# Mutations in a minibinder against a PUA-like domain

The target is the rRNA small subunit methyltransferase F RNA-binding PUA-like domain-containing protein.

Target sequence: MEGEKNKMNIHFIKSSEKKRIIEQLNEQFGIESLPYLLIETGKEKIRAFSGSLSKEEISELSRTLNIEIIGQYLIKKEHDLRLSMDATQILSKQITKKVVEINEEELDLWLHGYDLPIKTERGTVILKYQSNFVGSGKSNCDKIINHVPKERRLKN

Starting binder sequence: SRARLPDTPEGRAAVRAVRRALREFVAARSDPFLVGRALDRLARALLDLVRAGADLFLNSLALLTANDPPEDLRRAAYIPLDDDGDEINPLRRR

Here is the predicted structure of the unmutated complex.
């Protein structure tokens, strides 16, 4: 019963859908390739799997386990595409658009989970400190809303 | 339903492989360049364990580590990641 529920939440992303995702990531962020098997869990999250298990093997596993531990979370589907914190780092060589450079004080706020009082164009933006990408946020034109996962936040 | 671990040589070897893969995952989970491979190896180990007859229904991975000393392995058993910060790791809620 529970395994069927978990299996019903998996969707392997087909080549045509992958192409459309890459086109949108290119328009938003300059990203040109995702050399992974893409798995959608639920309606919104796309995970990248490096391909050691076949689709059939992944399906077999999903009948007994929570499939959310398979693959690395990269993308959340919203009106536009949001990159996970990990995605901004593993795709960093390809990211050329929507980059907001921040200073050390802003980085400290960001990594502690605070929104940044930075005015920039509306939509998803990628934060960069010096040579390092540190996640994505959503600009409402007046501030950048923090999307650093709770587990990745610094403690005081 | 509680997890049931197979008590055969193949099953015990599979449990050891999952524990090893969990340790690798915990060590790699903050490194975006290593965590993907660690998750892949964990998925392979879990598949082998399920094929050996394990019943891992209902997030029972914590039972695989119930008598293991590393708290990190127990915490790793509850990871799905969510960029909204909700319920990614219930052991890390404060």
């Amino acid at each position: 019963m529970e395994g069927e529920k978990n299996k019903m939440n998996i969707h392997f992303i087909k080549s045509s859908e992958k192409k459309r995702i890459i086109e949108q990531l290119n328009e938003q962020f300059g990203i040109e390739s995702l050399p992974y098997l893409l798995i959608e869990t639920g309606k919104e999250k796309i995970r990248a799997f490096s391909g050691s298990l076949s689709k059939e093997e992944i399906s077999e596993l999903s009948r007994t386990l929570n499939i959310e531990i398979i693959g690395q979370y990269l993308i959340k589907k919203e009106h536009d595409l949001r990159l996970s914190m990990d995605a901004t780092q593993i795709l960093s060589k390809q990211i050329t658009k929507k980059v907001v450079e921040i200073n050390e004080e802003e980085l400290d706020l960001w990594l502690h989970g605070y929104d940044l009082p930075i005015k920039t164009e509306r939509g998803t933006v990628i934060l960069k400190y010096q040579s390092n990408f540190v996640g994505s946020g959503k600009s409402n034109c007046d501030k950048i809303i923090n999307h650093v996962p709770k587990e990745r936040r610094l403690k005081n | 339903s509680r997890a049931r671990l197979p008590d055969t040589p193949e099953g015990r070897a599979a449990v050891r492989a999952v524990r090893r893969a969990l340790r690798e995952f915990v060590a790699a989970r903050s490194d975006p360049f290593l965590v993907g491979r660690a998750l892949d190896r964990l998925a392979r180990a879990l598949l082998d364990l399920v094929r050996a007859g394990a019943d891992l229904f209902l997030n029972s991975l914590a039972l695989l580590t119930a008598n293991d000393p590393p708290e990190d392995l127990r915490r790793a058993a509850y990871i799905p990641l969510d960029d909204d910060g909700d319920e990614i790791n219930p052991l890390r809620r404060r």

All structures and binding effects described here are predicted by computation, and none has been measured.

1. The starting binder is the first working design. V35S/L46F changes two residues in its second helix: Val35, which rests against target Gln72, and Leu46, which meets target Leu65. Predicted affinity after V35S/L46F is reduced, and the variant is set aside. It cannot be placed reliably on the target. Serine may offer too little nonpolar surface, or phenylalanine too much bulk, but the pair does not separate these effects.

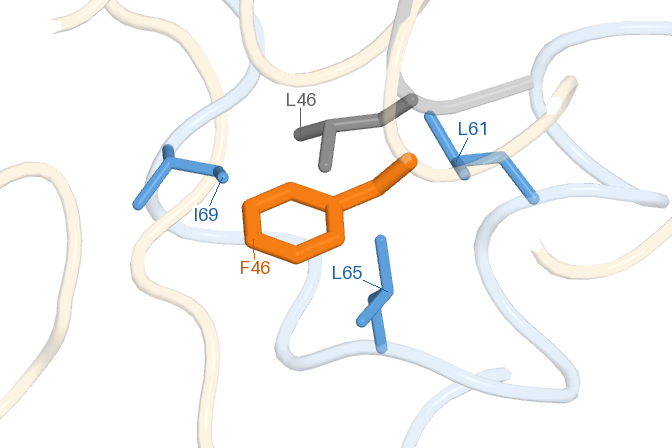
L46F, overlaid on the earlier pose, with the old side chain gray, the new one orange, and target Leu61, Leu65 and Ile69 blue. In every panel, a dashed line is a polar contact in that particular model; a bond that most other predictions lack is treated as absent in the text.

2. L47H replaces a helix 2 leucine lying against target Leu53, Glu57 and Glu60. As a result, predicted affinity drops, and Leu47 stays. No dependable binding geometry emerges. A polar ring probably covers the target's leucine and the carbon stems of its glutamates less well.

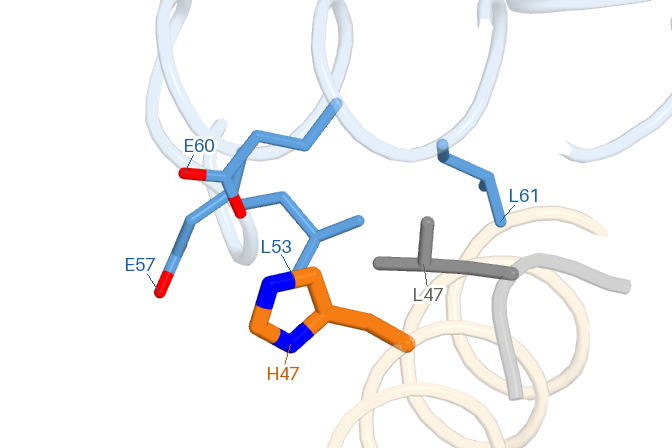
L47H beside target Leu53, Glu57, Glu60 and Leu61.

3. L47F exchanges the same leucine, with the same contacts, for phenylalanine. With L47F, the binder is predicted to grip the target worse, so leucine is retained. The placement is again uncertain. Since phenylalanine is also nonpolar, shape seems to matter here as well as hydrophobicity.

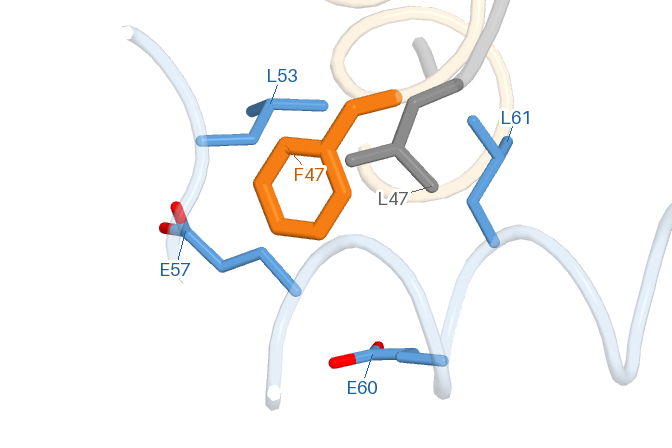
L47F beside target Leu53, Glu57, Glu60 and Leu61.

4. D40S/F57A alters helix 2 residue Asp40, which touches target Phe49 and hydrogen-bonds to target Ser52, and loop residue Phe57, which has no consistent target contact. Predicted affinity is about unchanged, and neither mutation is kept. Ser40 hydrogen-bonds to the backbone of target Gly51, while the binder shifts and its Arg44 loses a bond to the backbone of target Ser52. Gains and losses may roughly cancel.

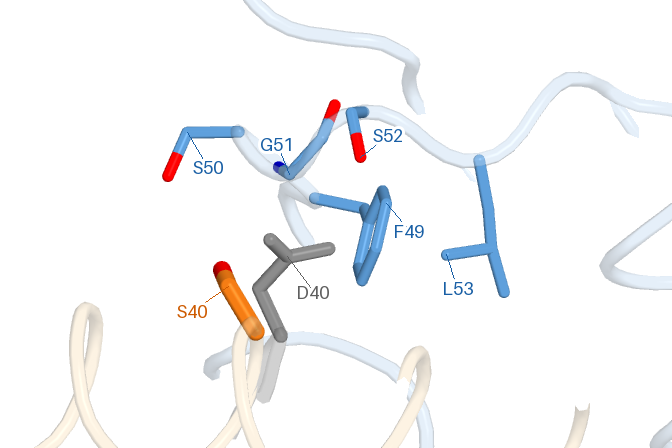
D40S with target residues Phe49 through Leu53.

5. A43L enlarges a helix 2 alanine that only grazes target Phe49, Leu53 and Leu61. As a result, predicted affinity is gained, and this variant becomes the working design. Leu43 nestles against target Leu53, Leu61, Ile69 and Ile70, probably filling hydrophobic space that a methyl group leaves empty. The binder also shifts, adding a salt bridge from its Asp82 to target Arg47.

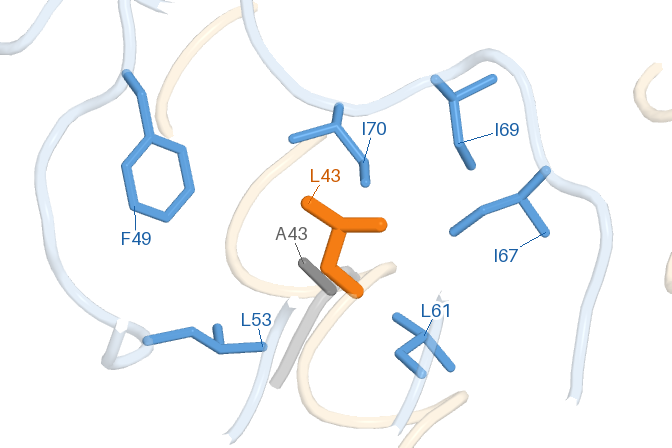
A43L among target Phe49, Leu53, Leu61, Ile67, Ile69 and Ile70.

6. L39E introduces a charge in helix 2, where Leu39 now contacts target Ile69 and Gly71. With L39E, the modelled grip is about the same, and the working design stands. Glu39 touches target Ile70 and hydrogen-bonds to the backbone of target Gly71. In the shifted complex, binder Asp40 gains bonds to target Ser52, but binder Asp82 loses its salt bridge, which may offset the benefit.

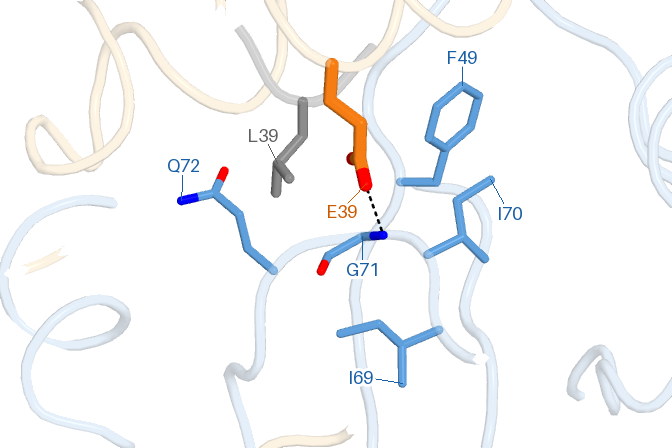
L39E near target Phe49 and Ile69 through Gln72.

7. L47T/D83S changes Leu47, now against target Glu57 and Glu60, and loop residue Asp83, which brushes target Pro149, Lys150 and Glu151. Predicted affinity after this pair is sharply reduced, and both are dropped. The model finds no trustworthy placement. Threonine is short and β-branched, generally unfavorable in a helix, making L47T a plausible cause, although D83S may contribute.

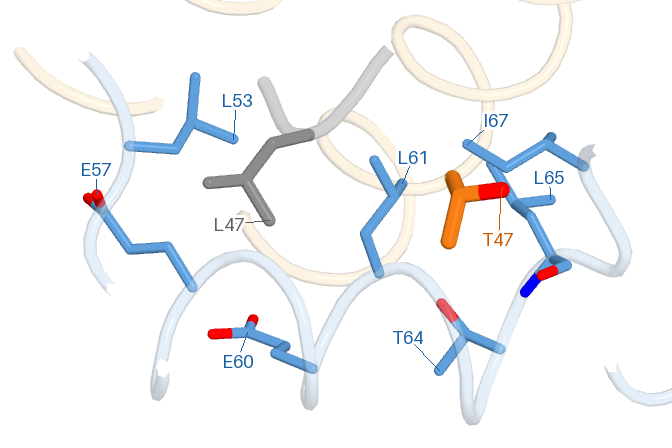
L47T, overlaid on the earlier pose, with target residues including Leu53, Glu57, Glu60 and Leu61.

8. R51Y replaces a helix 2 arginine that forms salt bridges with target Glu57 and Glu60. As a result, much predicted affinity is lost, and Arg51 remains. The variant's position on the target is unresolved. The likely problem is that neutral tyrosine cannot complement this acidic patch.

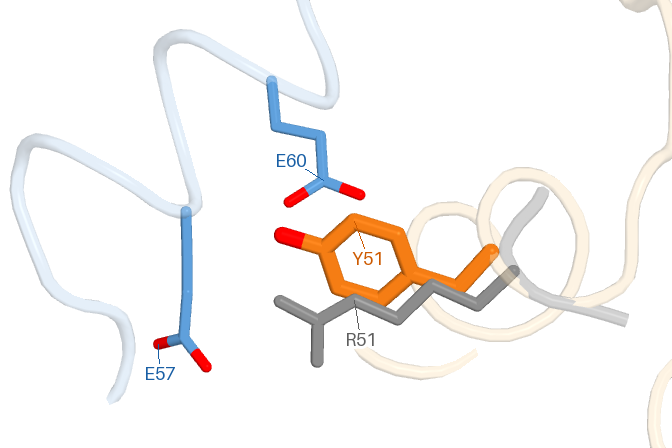
R51Y, overlaid on the earlier pose, with target Glu57 and Glu60.

9. N59E changes a loop asparagine in marginal contact with target Asn66. With N59E, the binder is expected to grip about as well as before, and the mutation is not carried forward. Glu59 has no lasting target contact, which suggests that neither side chain contributes much.

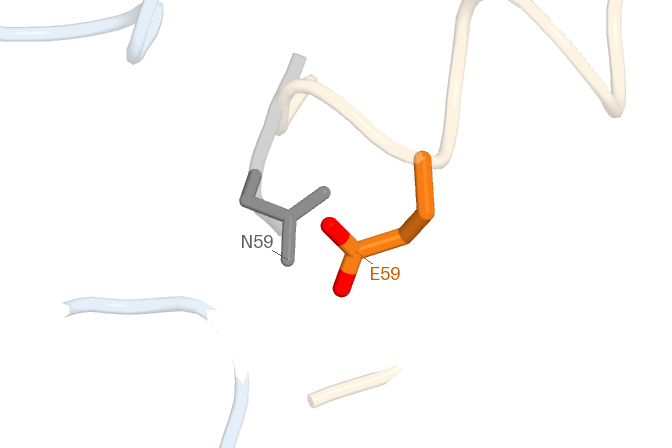
N59E, with the old binder overlaid on the new pose and no target residue near enough to draw.

10. L58G removes a loop side chain that only skims target Thr64. Predicted affinity after L58G is greatly improved, and it joins A43L in the working design. Gly58 itself still makes little contact, but the binder moves. Its Asp55 hydrogen-bonds to target Thr64, its Ser30 backbone bonds to target Arg152, and its Leu46 trades target Leu65 for Leu61. Local contacts do not explain the gain; glycine may allow a backbone conformation that seats the loop better.

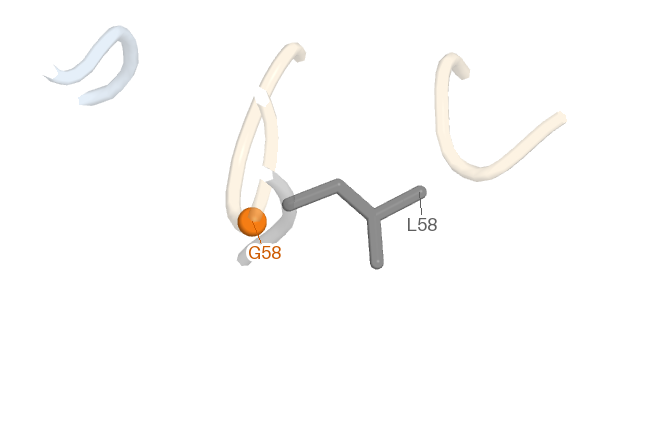
L58G, with no target residue near enough to draw.

11. R44F replaces a helix 2 arginine with several roles on the target: a hydrogen bond to the Ser52 backbone, contact with Leu53 and a salt bridge to Glu57. As a result, predicted affinity falls steeply, and Arg44 is kept. No reliable complex is obtained. Phenylalanine can supply neither polar interaction, which probably accounts for the loss.

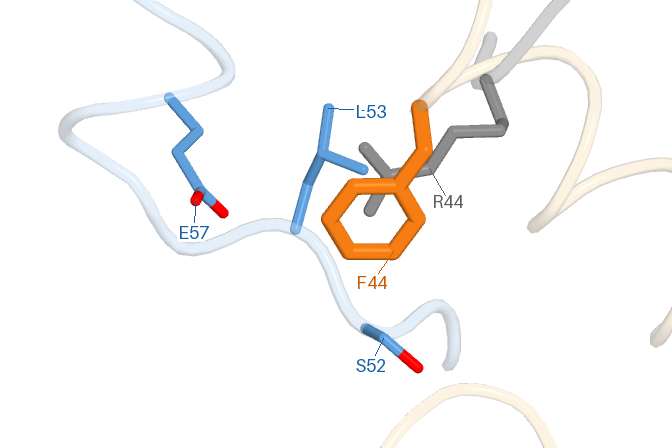
R44F beside target Ser52, Leu53 and Glu57.

12. F33V/R44W changes that same arginine along with loop residue Phe33, which leans on target Gln89 and Ile90. With this pair, the predicted grip is far worse, and neither is adopted. Trp44 hydrogen-bonds to target Ser52 and touches target Leu53 and Glu57, but forms no salt bridge. Val33 makes no steady contact, and nearby binder residues lose polar bonds as the complex shifts. The missing charge at 44, the smaller residue at 33, or both could be responsible.

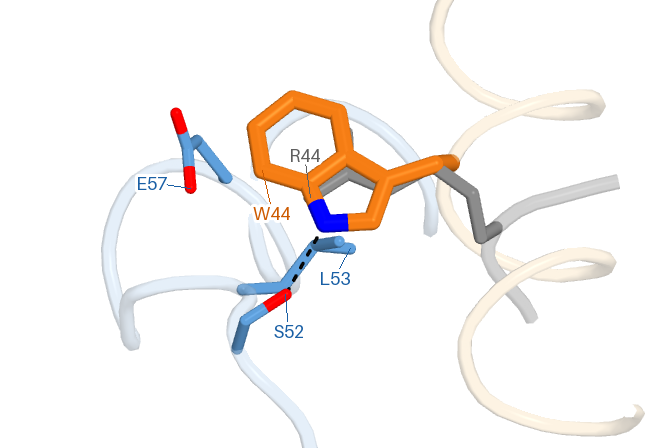
R44W beside target Ser52, Leu53 and Glu57.

13. A62W enlarges a loop alanine in light contact with target Glu68 and Ile69. Predicted affinity after A62W is reduced, so Ala62 stays. Trp62 finds no stable partner on the target. The binder shifts, gaining some contacts but losing others, including that of its Leu43 with target Phe49. There appears to be no pocket here for so large a ring.

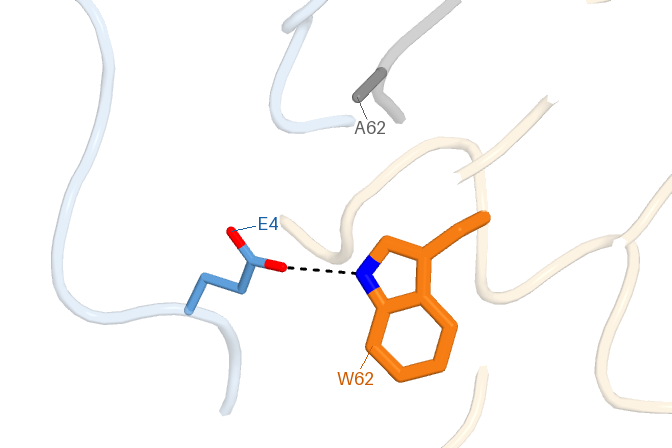
A62W and target Glu4, with the old binder overlaid on the new pose.

14. R51L puts leucine in place of the arginine paired with target Glu57 and Glu60. As a result, a great deal of predicted affinity is lost, and the mutation is discarded. Leu51 still touches target Glu60, but the salt bridges vanish and the binder sits differently. Together with R51Y, this points to a need for positive charge.

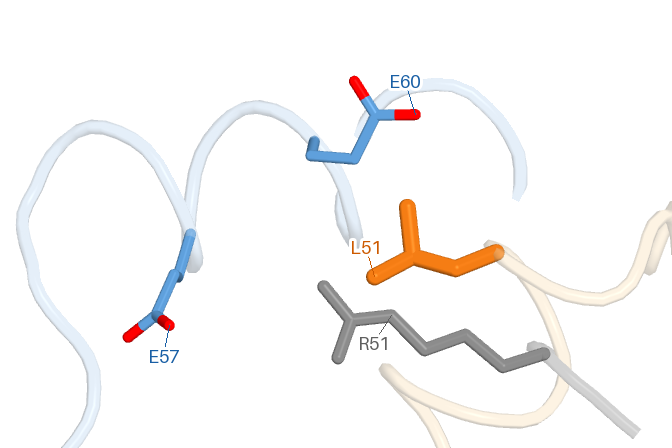
R51L with target Glu57 and Glu60.

15. N67L replaces a loop asparagine that hydrogen-bonds to target Ser84 and the backbones of target Tyr73 and Asp86. With N67L, the binder is predicted to grip worse, and Asn67 is retained. Leu67 makes no persistent contact, and the binder shifts. Although similar in size, leucine lacks the amide that probably anchors this loop.

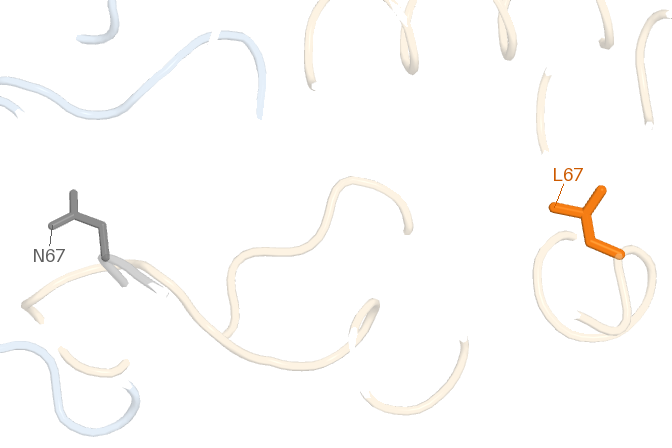
N67L, with the old binder overlaid on the new pose and no target residue near enough to draw.

16. L39E/L64P changes Leu39, now against target Gly71, and loop residue Leu64, which contacts target Ile69. Predicted affinity after L39E/L64P is improved, and both enter the working design. Glu39 again meets target Ile70 and bonds to the backbone of target Gly71, while Pro64 only brushes target Arg47 and Ile69. Proline may stiffen the loop usefully, or glutamate may suit the geometry that follows L58G. L39E alone makes little difference in variant 6, but that background differs, so neither mutation can take sole credit.

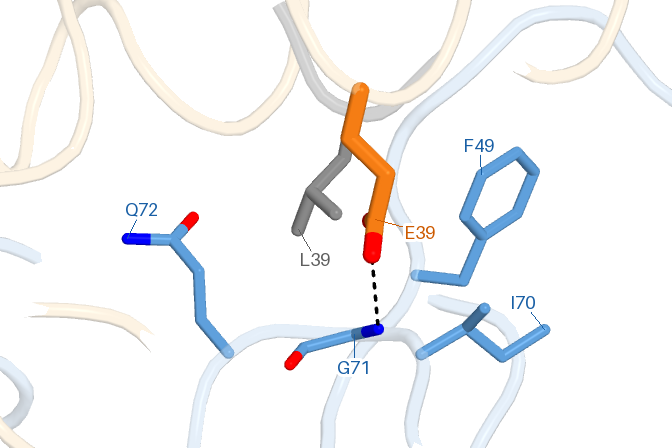
L39E near target Phe49, Ile70, Gly71 and Gln72.

The best design overall carries L39E/A43L/L58G/L64P and is predicted to bind far better than the starting binder, with a confidently modelled interface.

Final sequence: SRARLPDTPEGRAAVRAVRRALREFVAARSDPFLVGRAEDRLLRALLDLVRAGADLFGNSLALPTANDPPEDLRRAAYIPLDDDGDEINPLRRR

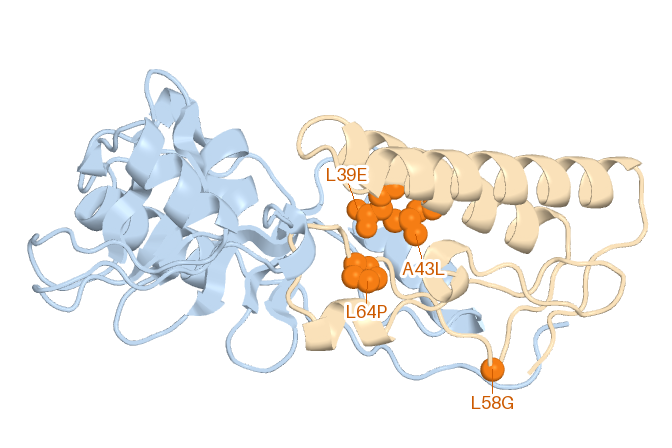
The final complex, with the target pale blue, the binder pale orange and side chains that differ from the start as orange spheres.

Against this target, the predictions favor a binder whose second helix combines aliphatic packing with positive charge. Leucine at 43 fills the hydrophobic patch around target Phe49, Leu53 and Ile70, and leucine at 47 fares better than either ring tried. Arginines at 44 and 51 pair with target Glu57 and Glu60, and every variant that removes one is predicted to bind far worse.

In the binder's loops, the predictions favor glycine at 58, a small residue at 62 and a hydrogen-bonding asparagine at 67, with proline at 64 accompanying glutamate at helix position 39. Positions 40 and 59 appear more tolerant. The changes to avoid are neutral replacements at 44 or 51, rings at 47, bulk at 62 and a nonpolar side chain at 67.